# Nanobody replacements against a Cytophagales DinB-like protein

The target was a DinB-like domain-containing protein from Cytophagales bacteria, and the sequence used may represent one domain of it. Its site was largely helical, with tyrosines and histidines lying alongside loops and positively charged side chains. The binder was a 117-residue nanobody.

Target sequence: MNENLIPKEGEYAPYYGKYIEKIIGQDISKLLLNQIEEVRRYFESKGEESSGTAYGPGKWTAKEVLNHIIDTDRVMTFRAMCFARGEKASFPGFDQDIYVANSDANQVPLMNLLEDFEMSRYALVSMMKTLPQESFTRFGNASGHEVSVRALFHIMAGHTLHHLTILKERY

Starting nanobody: QVQLQESGGGLVQPGGSLRLSCAASGSNLDIDFMGWYRQAPGKQRELVAAIFRDGDTLYADSVKGRFTISRDNAKNTVYLQMNSLKPEDTAVYYCTAFDDVTHNEYWGQGTQVTVSS

Co-folded model of the target and the binder:
Amino acid sequence: MNENLIPKEGEYAPYYGKYIEKIIGQDISKLLLNQIEEVRRYFESKGEESSGTAYGPGKWTAKEVLNHIIDTDRVMTFRAMCFARGEKASFPGFDQDIYVANSDANQVPLMNLLEDFEMSRYALVSMMKTLPQESFTRFGNASGHEVSVRALFHIMAGHTLHHLTILKERY
Amino acid sequence: QVQLQESGGGLVQPGGSLRLSCAASGSNLDIDFMGWYRQAPGKQRELVAAIFRDGDTLYADSVKGRFTISRDNAKNTVYLQMNSLKPEDTAVYYCTAFDDVTHNEYWGQGTQVTVSS
Repeated sequence: MNENLIPKEGEYAPYYGKYIEKIIGQDISKLLLNQIEEVRRYFESKGEESSGTAYGPGKWTAKEVLNHIIDTDRVMTFRAMCFARGEKASFPGFDQDIYVANSDANQVPLMNLLEDFEMSRYALVSMMKTLPQESFTRFGNASGHEVSVRALFHIMAGHTLHHLTILKERY
Repeated sequence: QVQLQESGGGLVQPGGSLRLSCAASGSNLDIDFMGWYRQAPGKQRELVAAIFRDGDTLYADSVKGRFTISRDNAKNTVYLQMNSLKPEDTAVYYCTAFDDVTHNEYWGQGTQVTVSS
């Protein structure tokens, strides 16, 4: 395991601490790829129709949660690339509710969402393999918080694990 | 629309105490992280204290032993008991909350705390 890839306290917004705590110390690139099958297994067992339901009023459907995971991966991967390149600009956050509402995820075939997730995960791990080792400890600013490149990869994995836990427990 | 309502700020002498509270209102909230940041004039905003749904807490080193954070999960309300206040604690205190399902971050408008001899 490469200790250069393990974020320290202070490398991410405090509210991500619970996500990172659950996965710290694991091989992050293997974890990111392994989550492809874990997510696919959940959604295949749930099926197309059931994935269009939510566990309560005002909550996202399971498909909308999956779409949110994919959107978050893309935003965080873009941030990781830019910060690895030395980007100094402060990036805005994104409004997850607006993105999900405008996605029409419930009208998208579940198979297409799962394929998009898989391809997105292969693309982000491929990008990660191209990054210079020294770039993983670089910082950038997003949503008013400083975050390191290596922390962004951990946030993505922890975020998916968090949502998969919610999906299994409540949906 | 989620709204954070702060209360409890004011003017106090050194060594005194204040209790801040902040209630998050809105339907269907999944608030995991609640807490307080502060910003003094000419300084950057800094985390003061935070508390997760499961009761885990975070404190800035400068306030450990003097400040206590707590929350009422049923009311989505966080409290900050500030004891042994010092002039260095003078700042605008901002409540913050984080929804761990949508990842929306919410901020209050701030409440002034002034510690003056």

No affinity experiment backs this account: structures and binding outcomes alike were computed. Residues are numbered sequentially along each chain, without an antibody numbering scheme.

In the starting model, the nanobody's CDR1 and CDR2 loops lay against target Pro14, Tyr15 and Lys18, and CDR1 also reached Gly58, Lys59 and Arg170. CDR3 met target Tyr15, Tyr19, Trp60, Asp97, His145, His159, His162 and His163. Every replacement below was made in the nanobody, on the best design so far.

## Phe52Asp and Asp54Glu

Phe52Asp with Asp54Glu appeared severely detrimental to predicted binding. In CDR2, Phe52 had packed on target Tyr15 and Lys18, while Asp54 formed a salt bridge with Lys18. The mutant had no reliable pose. Trading a ring for a small acid plausibly removed packing surface, but the two replacements could not be judged separately.

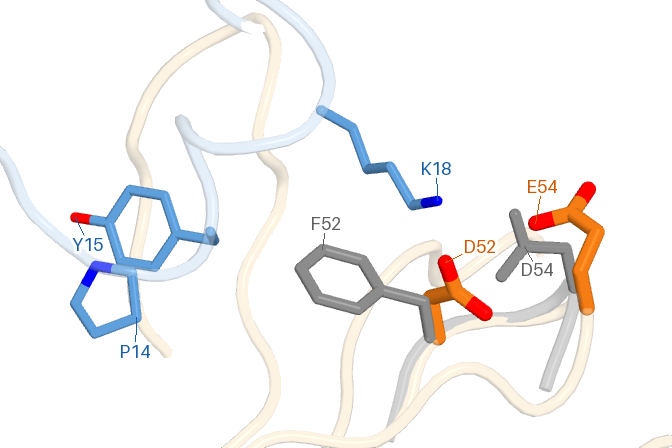
Phe52Asp and Asp54Glu laid onto the earlier pose near target Pro14, Tyr15 and Lys18, with old side chains gray, new ones orange and target residues blue. Throughout, dashed lines are the polar contacts of just the one model drawn; the text follows the consensus of the predictions, so the two can differ.

## His103Asn

His103Asn pushed predicted binding sharply upward. In CDR3, His103 had packed against and hydrogen-bonded to target Tyr19 and His159. Asn103 kept those hydrogen bonds, added others to His68 and His163, packed on His68 and made a backbone hydrogen bond to Gln96. A compact polar group seemed to fit among these histidines better than another ring. This mutant became the best design so far.

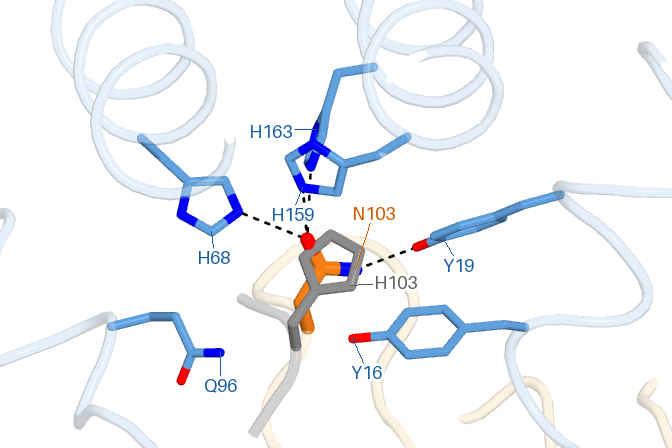
His103Asn among target Tyr19, His68, Gln96, His159 and His163.

## Phe52Ser

The Phe52Ser mutant was predicted to bind the target far worse. With a small hydroxyl side chain replacing the ring that lay on target Tyr15 and Lys18, no dependable pose emerged. Losing this CDR2 ring was thus damaging even with Asp54 intact.

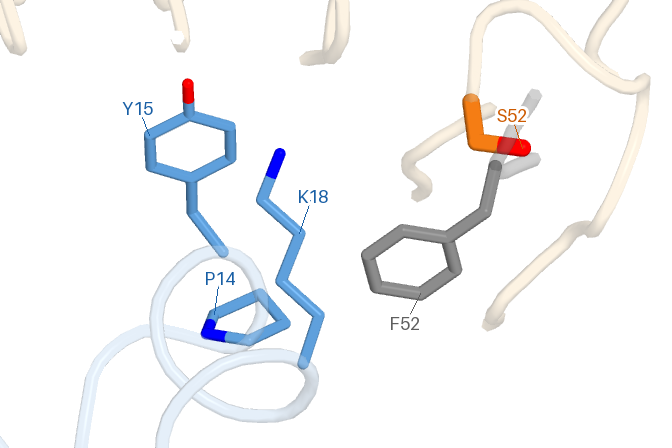
Phe52Ser beside target Pro14, Tyr15 and Lys18.

## Asp100Asn

Against the target, the Asp100Asn mutant performed much worse in the prediction than the best design so far. Asn100 in CDR3 retained the packing and backbone hydrogen bond with target His162, but lost aspartate's side-chain hydrogen bond to it. Elsewhere, binder Asp30 lost its salt bridge to target Lys59, and binder Phe52 left target Tyr15. Since the two side chains are similar in shape, the acid group probably mattered.

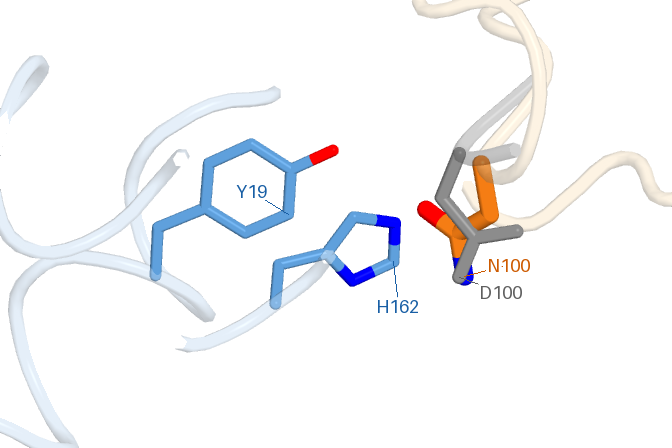
Asp100Asn near target Tyr19 and His162.

## Asp56Tyr and Asp100Thr

Asp56Tyr with Asp100Thr appeared strongly detrimental to modelled binding. In CDR2, Asp56 had packed on target Lys18 and formed a salt bridge with it, whereas Tyr56 rested on Glu21. Thr100 preserved the His162 contacts and added packing on target Tyr19, but binder Asn103 lost its hydrogen bond to target His68. Either replacement could have caused the decline.

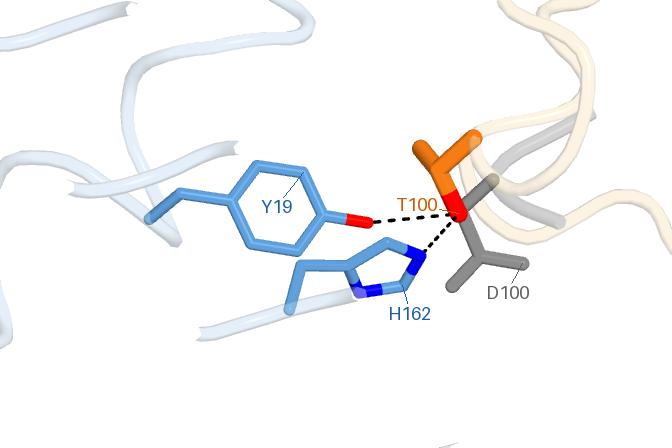
Asp100Thr near target Tyr19 and His162.

## Phe33Leu and Phe98Ile

Together, Phe33Leu and Phe98Ile drove predicted binding steeply downward. Phe33 in CDR1 had covered target Pro14 and Tyr15, and Phe98 in CDR3 had lain against Tyr15 and Tyr19. The mutant could not be placed with confidence. Its side chains were still hydrophobic, suggesting that at least one position needed the breadth of a ring.

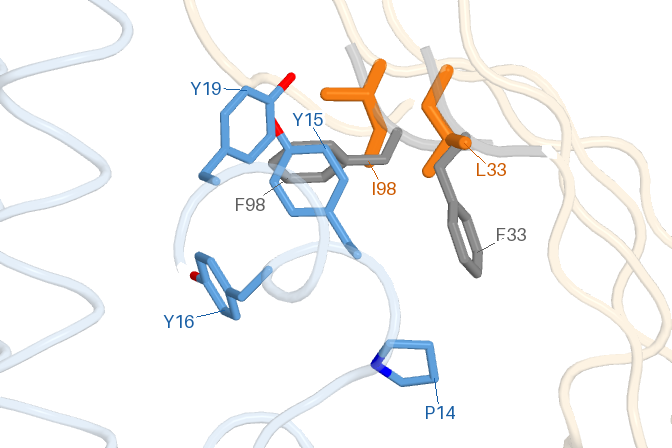
Phe33Leu and Phe98Ile beside target Pro14, Tyr15, Tyr16 and Tyr19.

## Asp30Glu and Phe98Tyr

The mutant combining Asp30Glu and Phe98Tyr was predicted to bind the target better. Glu30 in CDR1 maintained aspartate's salt bridges to target Lys59 and Arg170. Tyr98 still packed on target Tyr15 and exchanged packing on Tyr19 for a hydrogen bond, an option its hydroxyl provides. This comparison alone could not apportion the gain, and both replacements were carried forward.

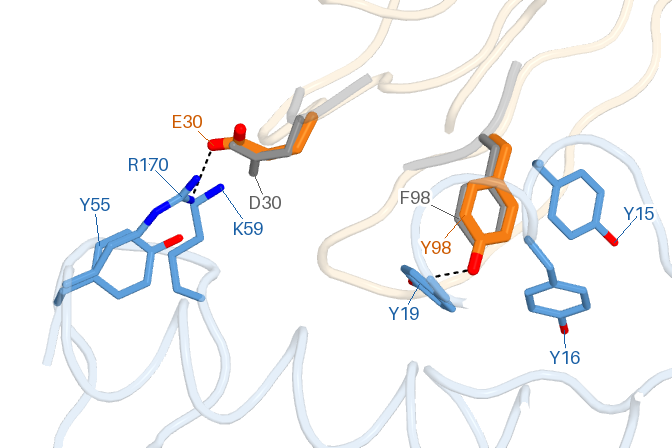
Asp30Glu and Phe98Tyr with target Tyr15, Tyr19, Lys59 and Arg170.

## Asp100Leu and Thr102Gly

With Asp100Leu and Thr102Gly, predicted performance fell far below that of the best design so far. Asp100 had hydrogen-bonded to target His162, while its CDR3 neighbor Thr102 only grazed Trp60, His68, Gln96 and Asp97. No credible pose was obtained. Leucine removed a polar group and glycine may have loosened the loop, but neither effect was isolated.

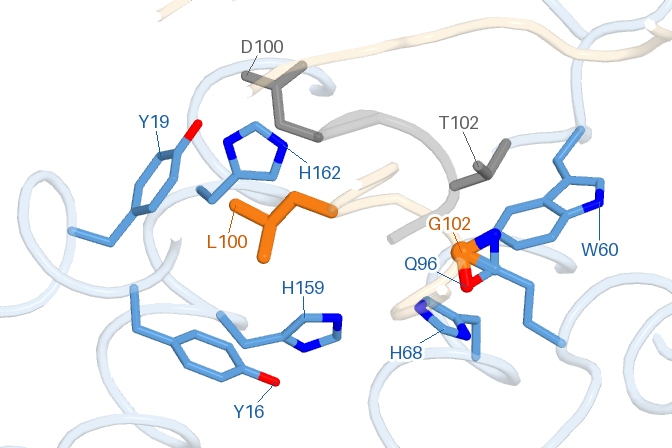
Asp100Leu and Thr102Gly near target Trp60, His68, Gln96 and His162.

## Asn103Asp

Asn103Asp appeared beneficial to predicted binding. Asp103 kept the hydrogen bonds to target Tyr19, His68, His159 and His163, the packing on His68 and the backbone bond to Gln96. A carboxylate may be the stronger acceptor for this cluster, though the contacts alone did not explain the gain. Indeed, binder Asn28 lost its packing on target Lys59, and binder Tyr98 and Asp100 lost their side-chain hydrogen bonds to target Tyr19 and His162, respectively. The mutant became the best design so far.

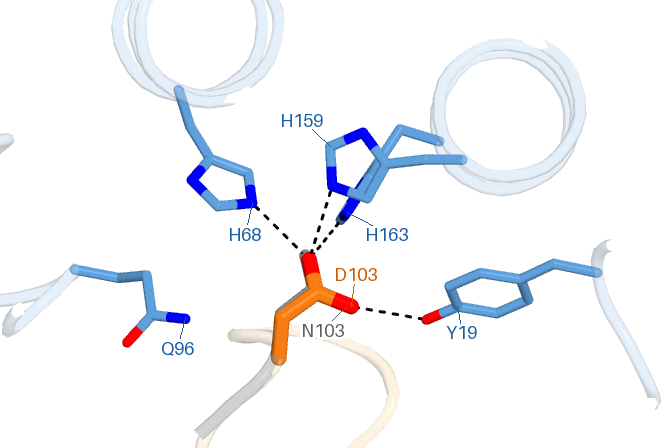
Asn103Asp among target Tyr19, His68, Gln96, His159 and His163.

## Phe52Trp

Phe52Trp left predicted binding essentially where it was. The larger ring packed on target Lys18 but no longer on Tyr15. An aromatic face against the lysine's hydrocarbon chain may therefore have been sufficient. Phe52 was retained.

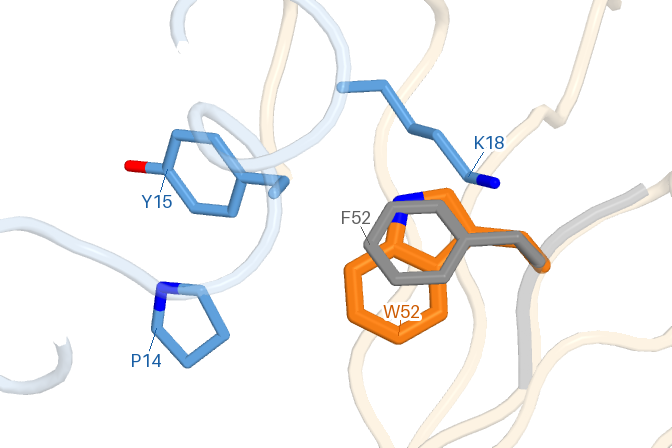
Phe52Trp beside target Pro14, Tyr15 and Lys18.

## Asp103Gln

The Asp103Gln mutant was expected to bind the target much worse. Gln103 still hydrogen-bonded to target Tyr19, His159, His163 and Gln96, but lost His68 and packed on His163 instead. Binder Thr102 came off target Trp60. New hydrogen bonds from binder Tyr98 to target Tyr19, and from binder Thr102 and Asn104 to target Gln96, did not compensate. Because neutral asparagine had fitted, glutamine's extra length was a likely problem beyond the lost charge.

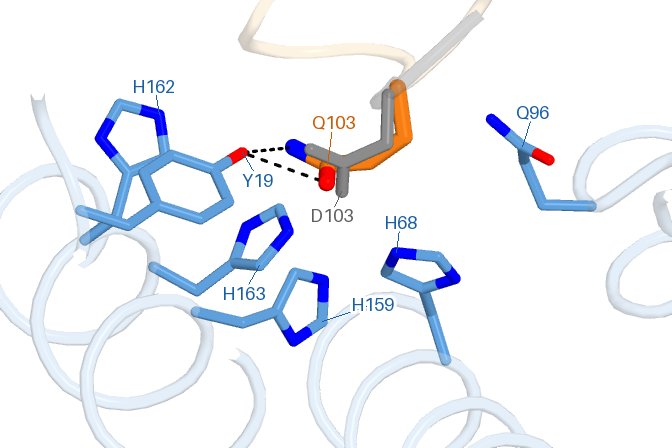
Asp103Gln among target Tyr19, His68, Gln96, His159 and His163.

## Leu58Lys

In the prediction, the Leu58Lys mutant performed on par with the best design so far. Leu58 in CDR2 had only brushed target Pro14, whereas Lys58 formed a salt bridge with Glu9. Such a peripheral charge pair may gain little in competition with water. The replacement was not kept.

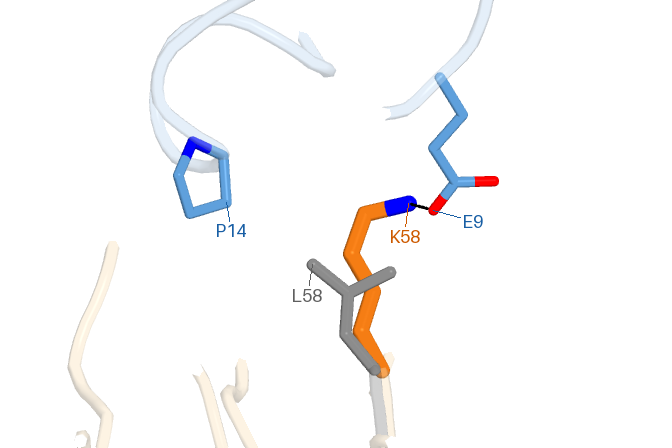
Leu58Lys near target Glu9 and Pro14.

## Asn28Gln

Asn28Gln appeared inconsequential for modelled binding. Asn28 in CDR1 had skimmed the target loop at Pro57, Gly58 and Lys59, and the longer glutamine packed on Gly58 and Lys59. Closer contact with this loop evidently added little, and Asn28 stayed.

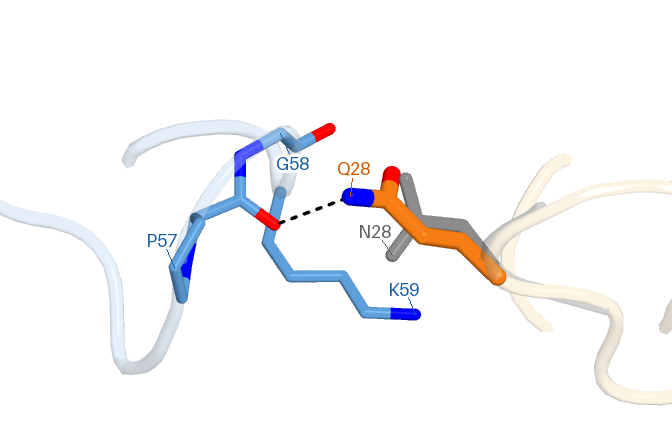
Asn28Gln beside target Pro57, Gly58 and Lys59.

## Glu30Asp

Reverting with Glu30Asp moved predicted binding neither up nor down appreciably. Either acid formed salt bridges with target Lys59 and Arg170, and binder Asn28 regained packing on Lys59. This suggested that Phe98Tyr had supplied the earlier paired gain, although position 103 had since changed. Glu30 remained.

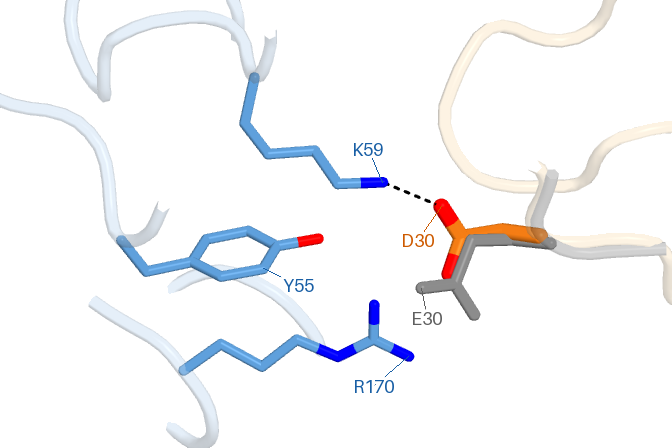
Glu30Asp near target Tyr55, Lys59 and Arg170.

## Phe52Ile

The Phe52Ile mutant was predicted to bind far worse. Ile52 lost target Tyr15 and scarcely reached Lys18, while binder Asp56 lost its packing and salt bridge with that lysine. Taken with the serine and tryptophan results, this implied that a flat ring helped seat CDR2 on Lys18 in a way that hydrophobicity alone could not.

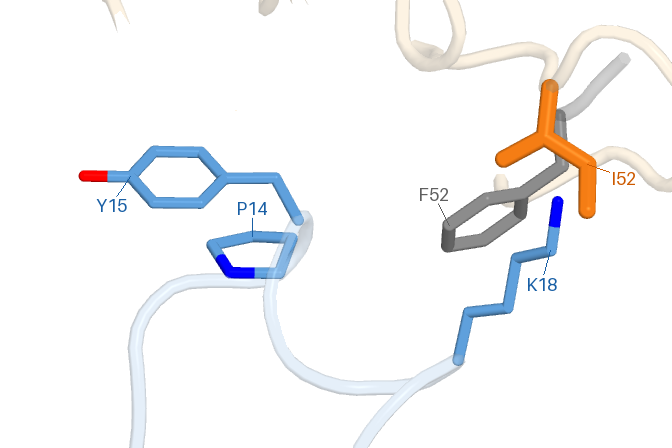
Phe52Ile beside target Pro14, Tyr15 and Lys18.

## Phe33Ser and Asp54Asn

The mutant carrying Phe33Ser and Asp54Asn fared far worse computationally than the best design so far. Neither new residue held a stable contact, so the packing on target Pro14 and Tyr15 and the salt bridge from position 54 to Lys18 disappeared. Binder Glu105 also lost target Tyr15 and His145. Binder Glu30 gained a hydrogen bond to target Tyr55, and binder Asp32 paired with target Arg170, but binder Arg53 approached that same positive charge. The interface seemed to have shifted, with neither replacement separately accountable.

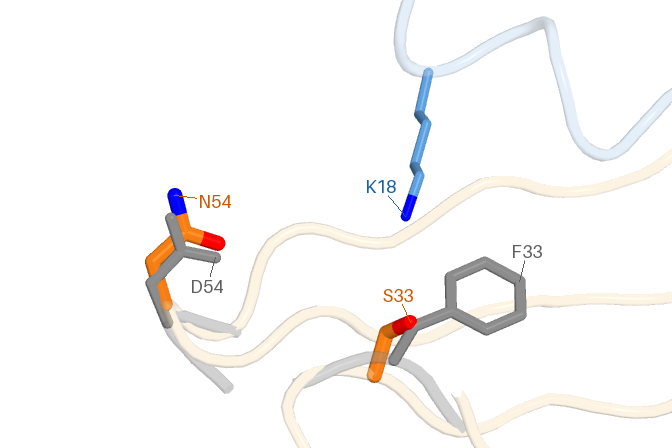
Phe33Ser and Asp54Asn near target Lys18, with the old binder laid onto the new pose.

## Asp100Lys

Asp100Lys appeared detrimental to predicted binding. Lys100 kept the packing and backbone hydrogen bond with target His162 but brought a positive charge close to Arg170. Repulsion may have contributed, and new packing between binder Tyr37 and target His145 did not offset the loss. Asp100 was retained.

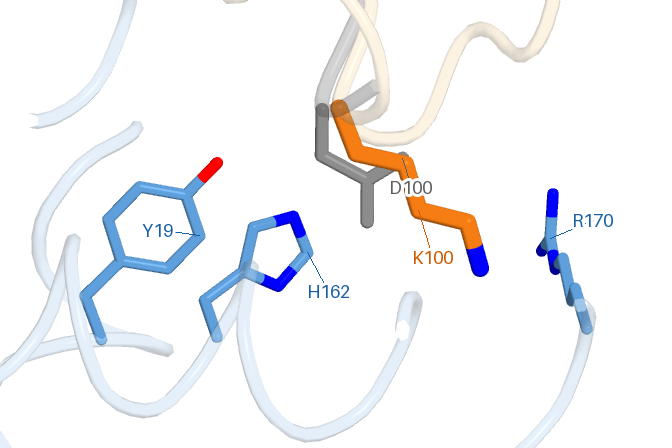
Asp100Lys near target Tyr19, His162 and Arg170.

## Asp100Glu

Asp100Glu pushed predicted binding downward. Glu100 preserved the negative charge, packing and backbone hydrogen bond at target His162, so the contacts did not explain the decline. Alongside the asparagine and lysine results, it suggested that this position preferred aspartate's combination of charge and short reach.

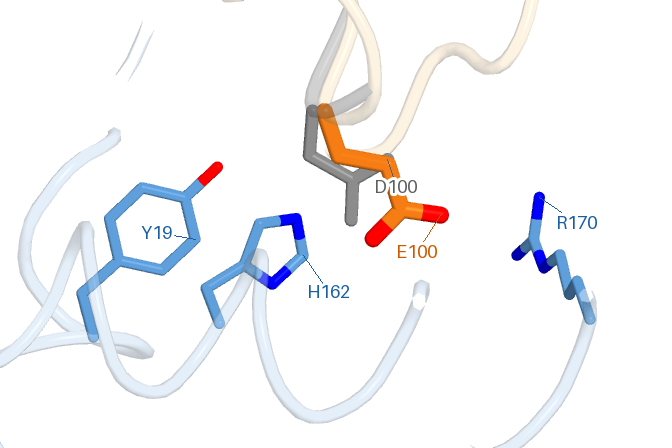
Asp100Glu near target Tyr19, His162 and Arg170.

## The final design and what the target favors

The best design overall was the Asn103Asp mutant, which differed from the start by Asp30Glu, Phe98Tyr and His103Asp. It was predicted to bind far better than the starting nanobody, with a confidently modelled interface.

Final nanobody: QVQLQESGGGLVQPGGSLRLSCAASGSNLEIDFMGWYRQAPGKQRELVAAIFRDGDTLYADSVKGRFTISRDNAKNTVYLQMNSLKPEDTAVYYCTAYDDVTDNEYWGQGTQVTVSS

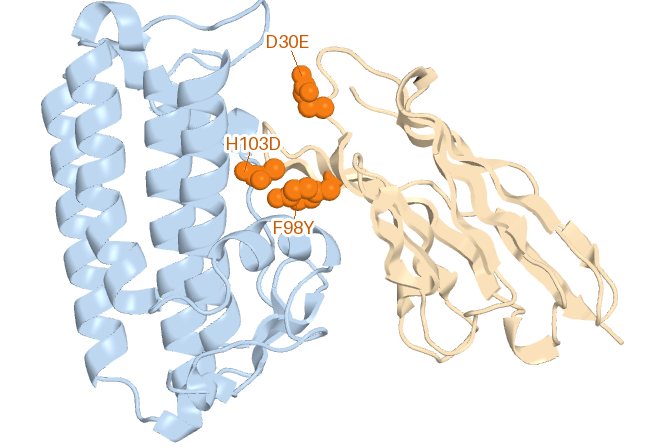
The final complex, with the target pale blue, the binder pale orange and side chains that differ from the start shown as orange spheres.

The predictions favored a short hydrogen-bond acceptor at binder position 103, among target Tyr19, His68, His159 and His163. Aspartate did best, followed by asparagine, while the larger histidine and glutamine did poorly. At position 100, beside target His162, aspartate outperformed asparagine, glutamate and lysine.

They also favored aromatic side chains against the target helix bearing Pro14, Tyr15 and Lys18. Position 52 accepted phenylalanine or tryptophan, but suffered with serine or isoleucine. Phe33 and Tyr98 were supported less directly, through paired replacements.

Acids faced the target's positive charges, with either aspartate or glutamate at position 30 meeting Lys59 and Arg170. Asp54 and Asp56 met Lys18, though neither was tested alone. Binder Leu47, Asn104 and Glu105 also contacted the target but were never varied, and extra contacts at positions 28 and 58 brought no evident benefit. On these predictions, a binder should keep its rings and short acids, and avoid longer side chains at 100 and 103, non-aromatic ones at 52, and added positive charge near target Arg170.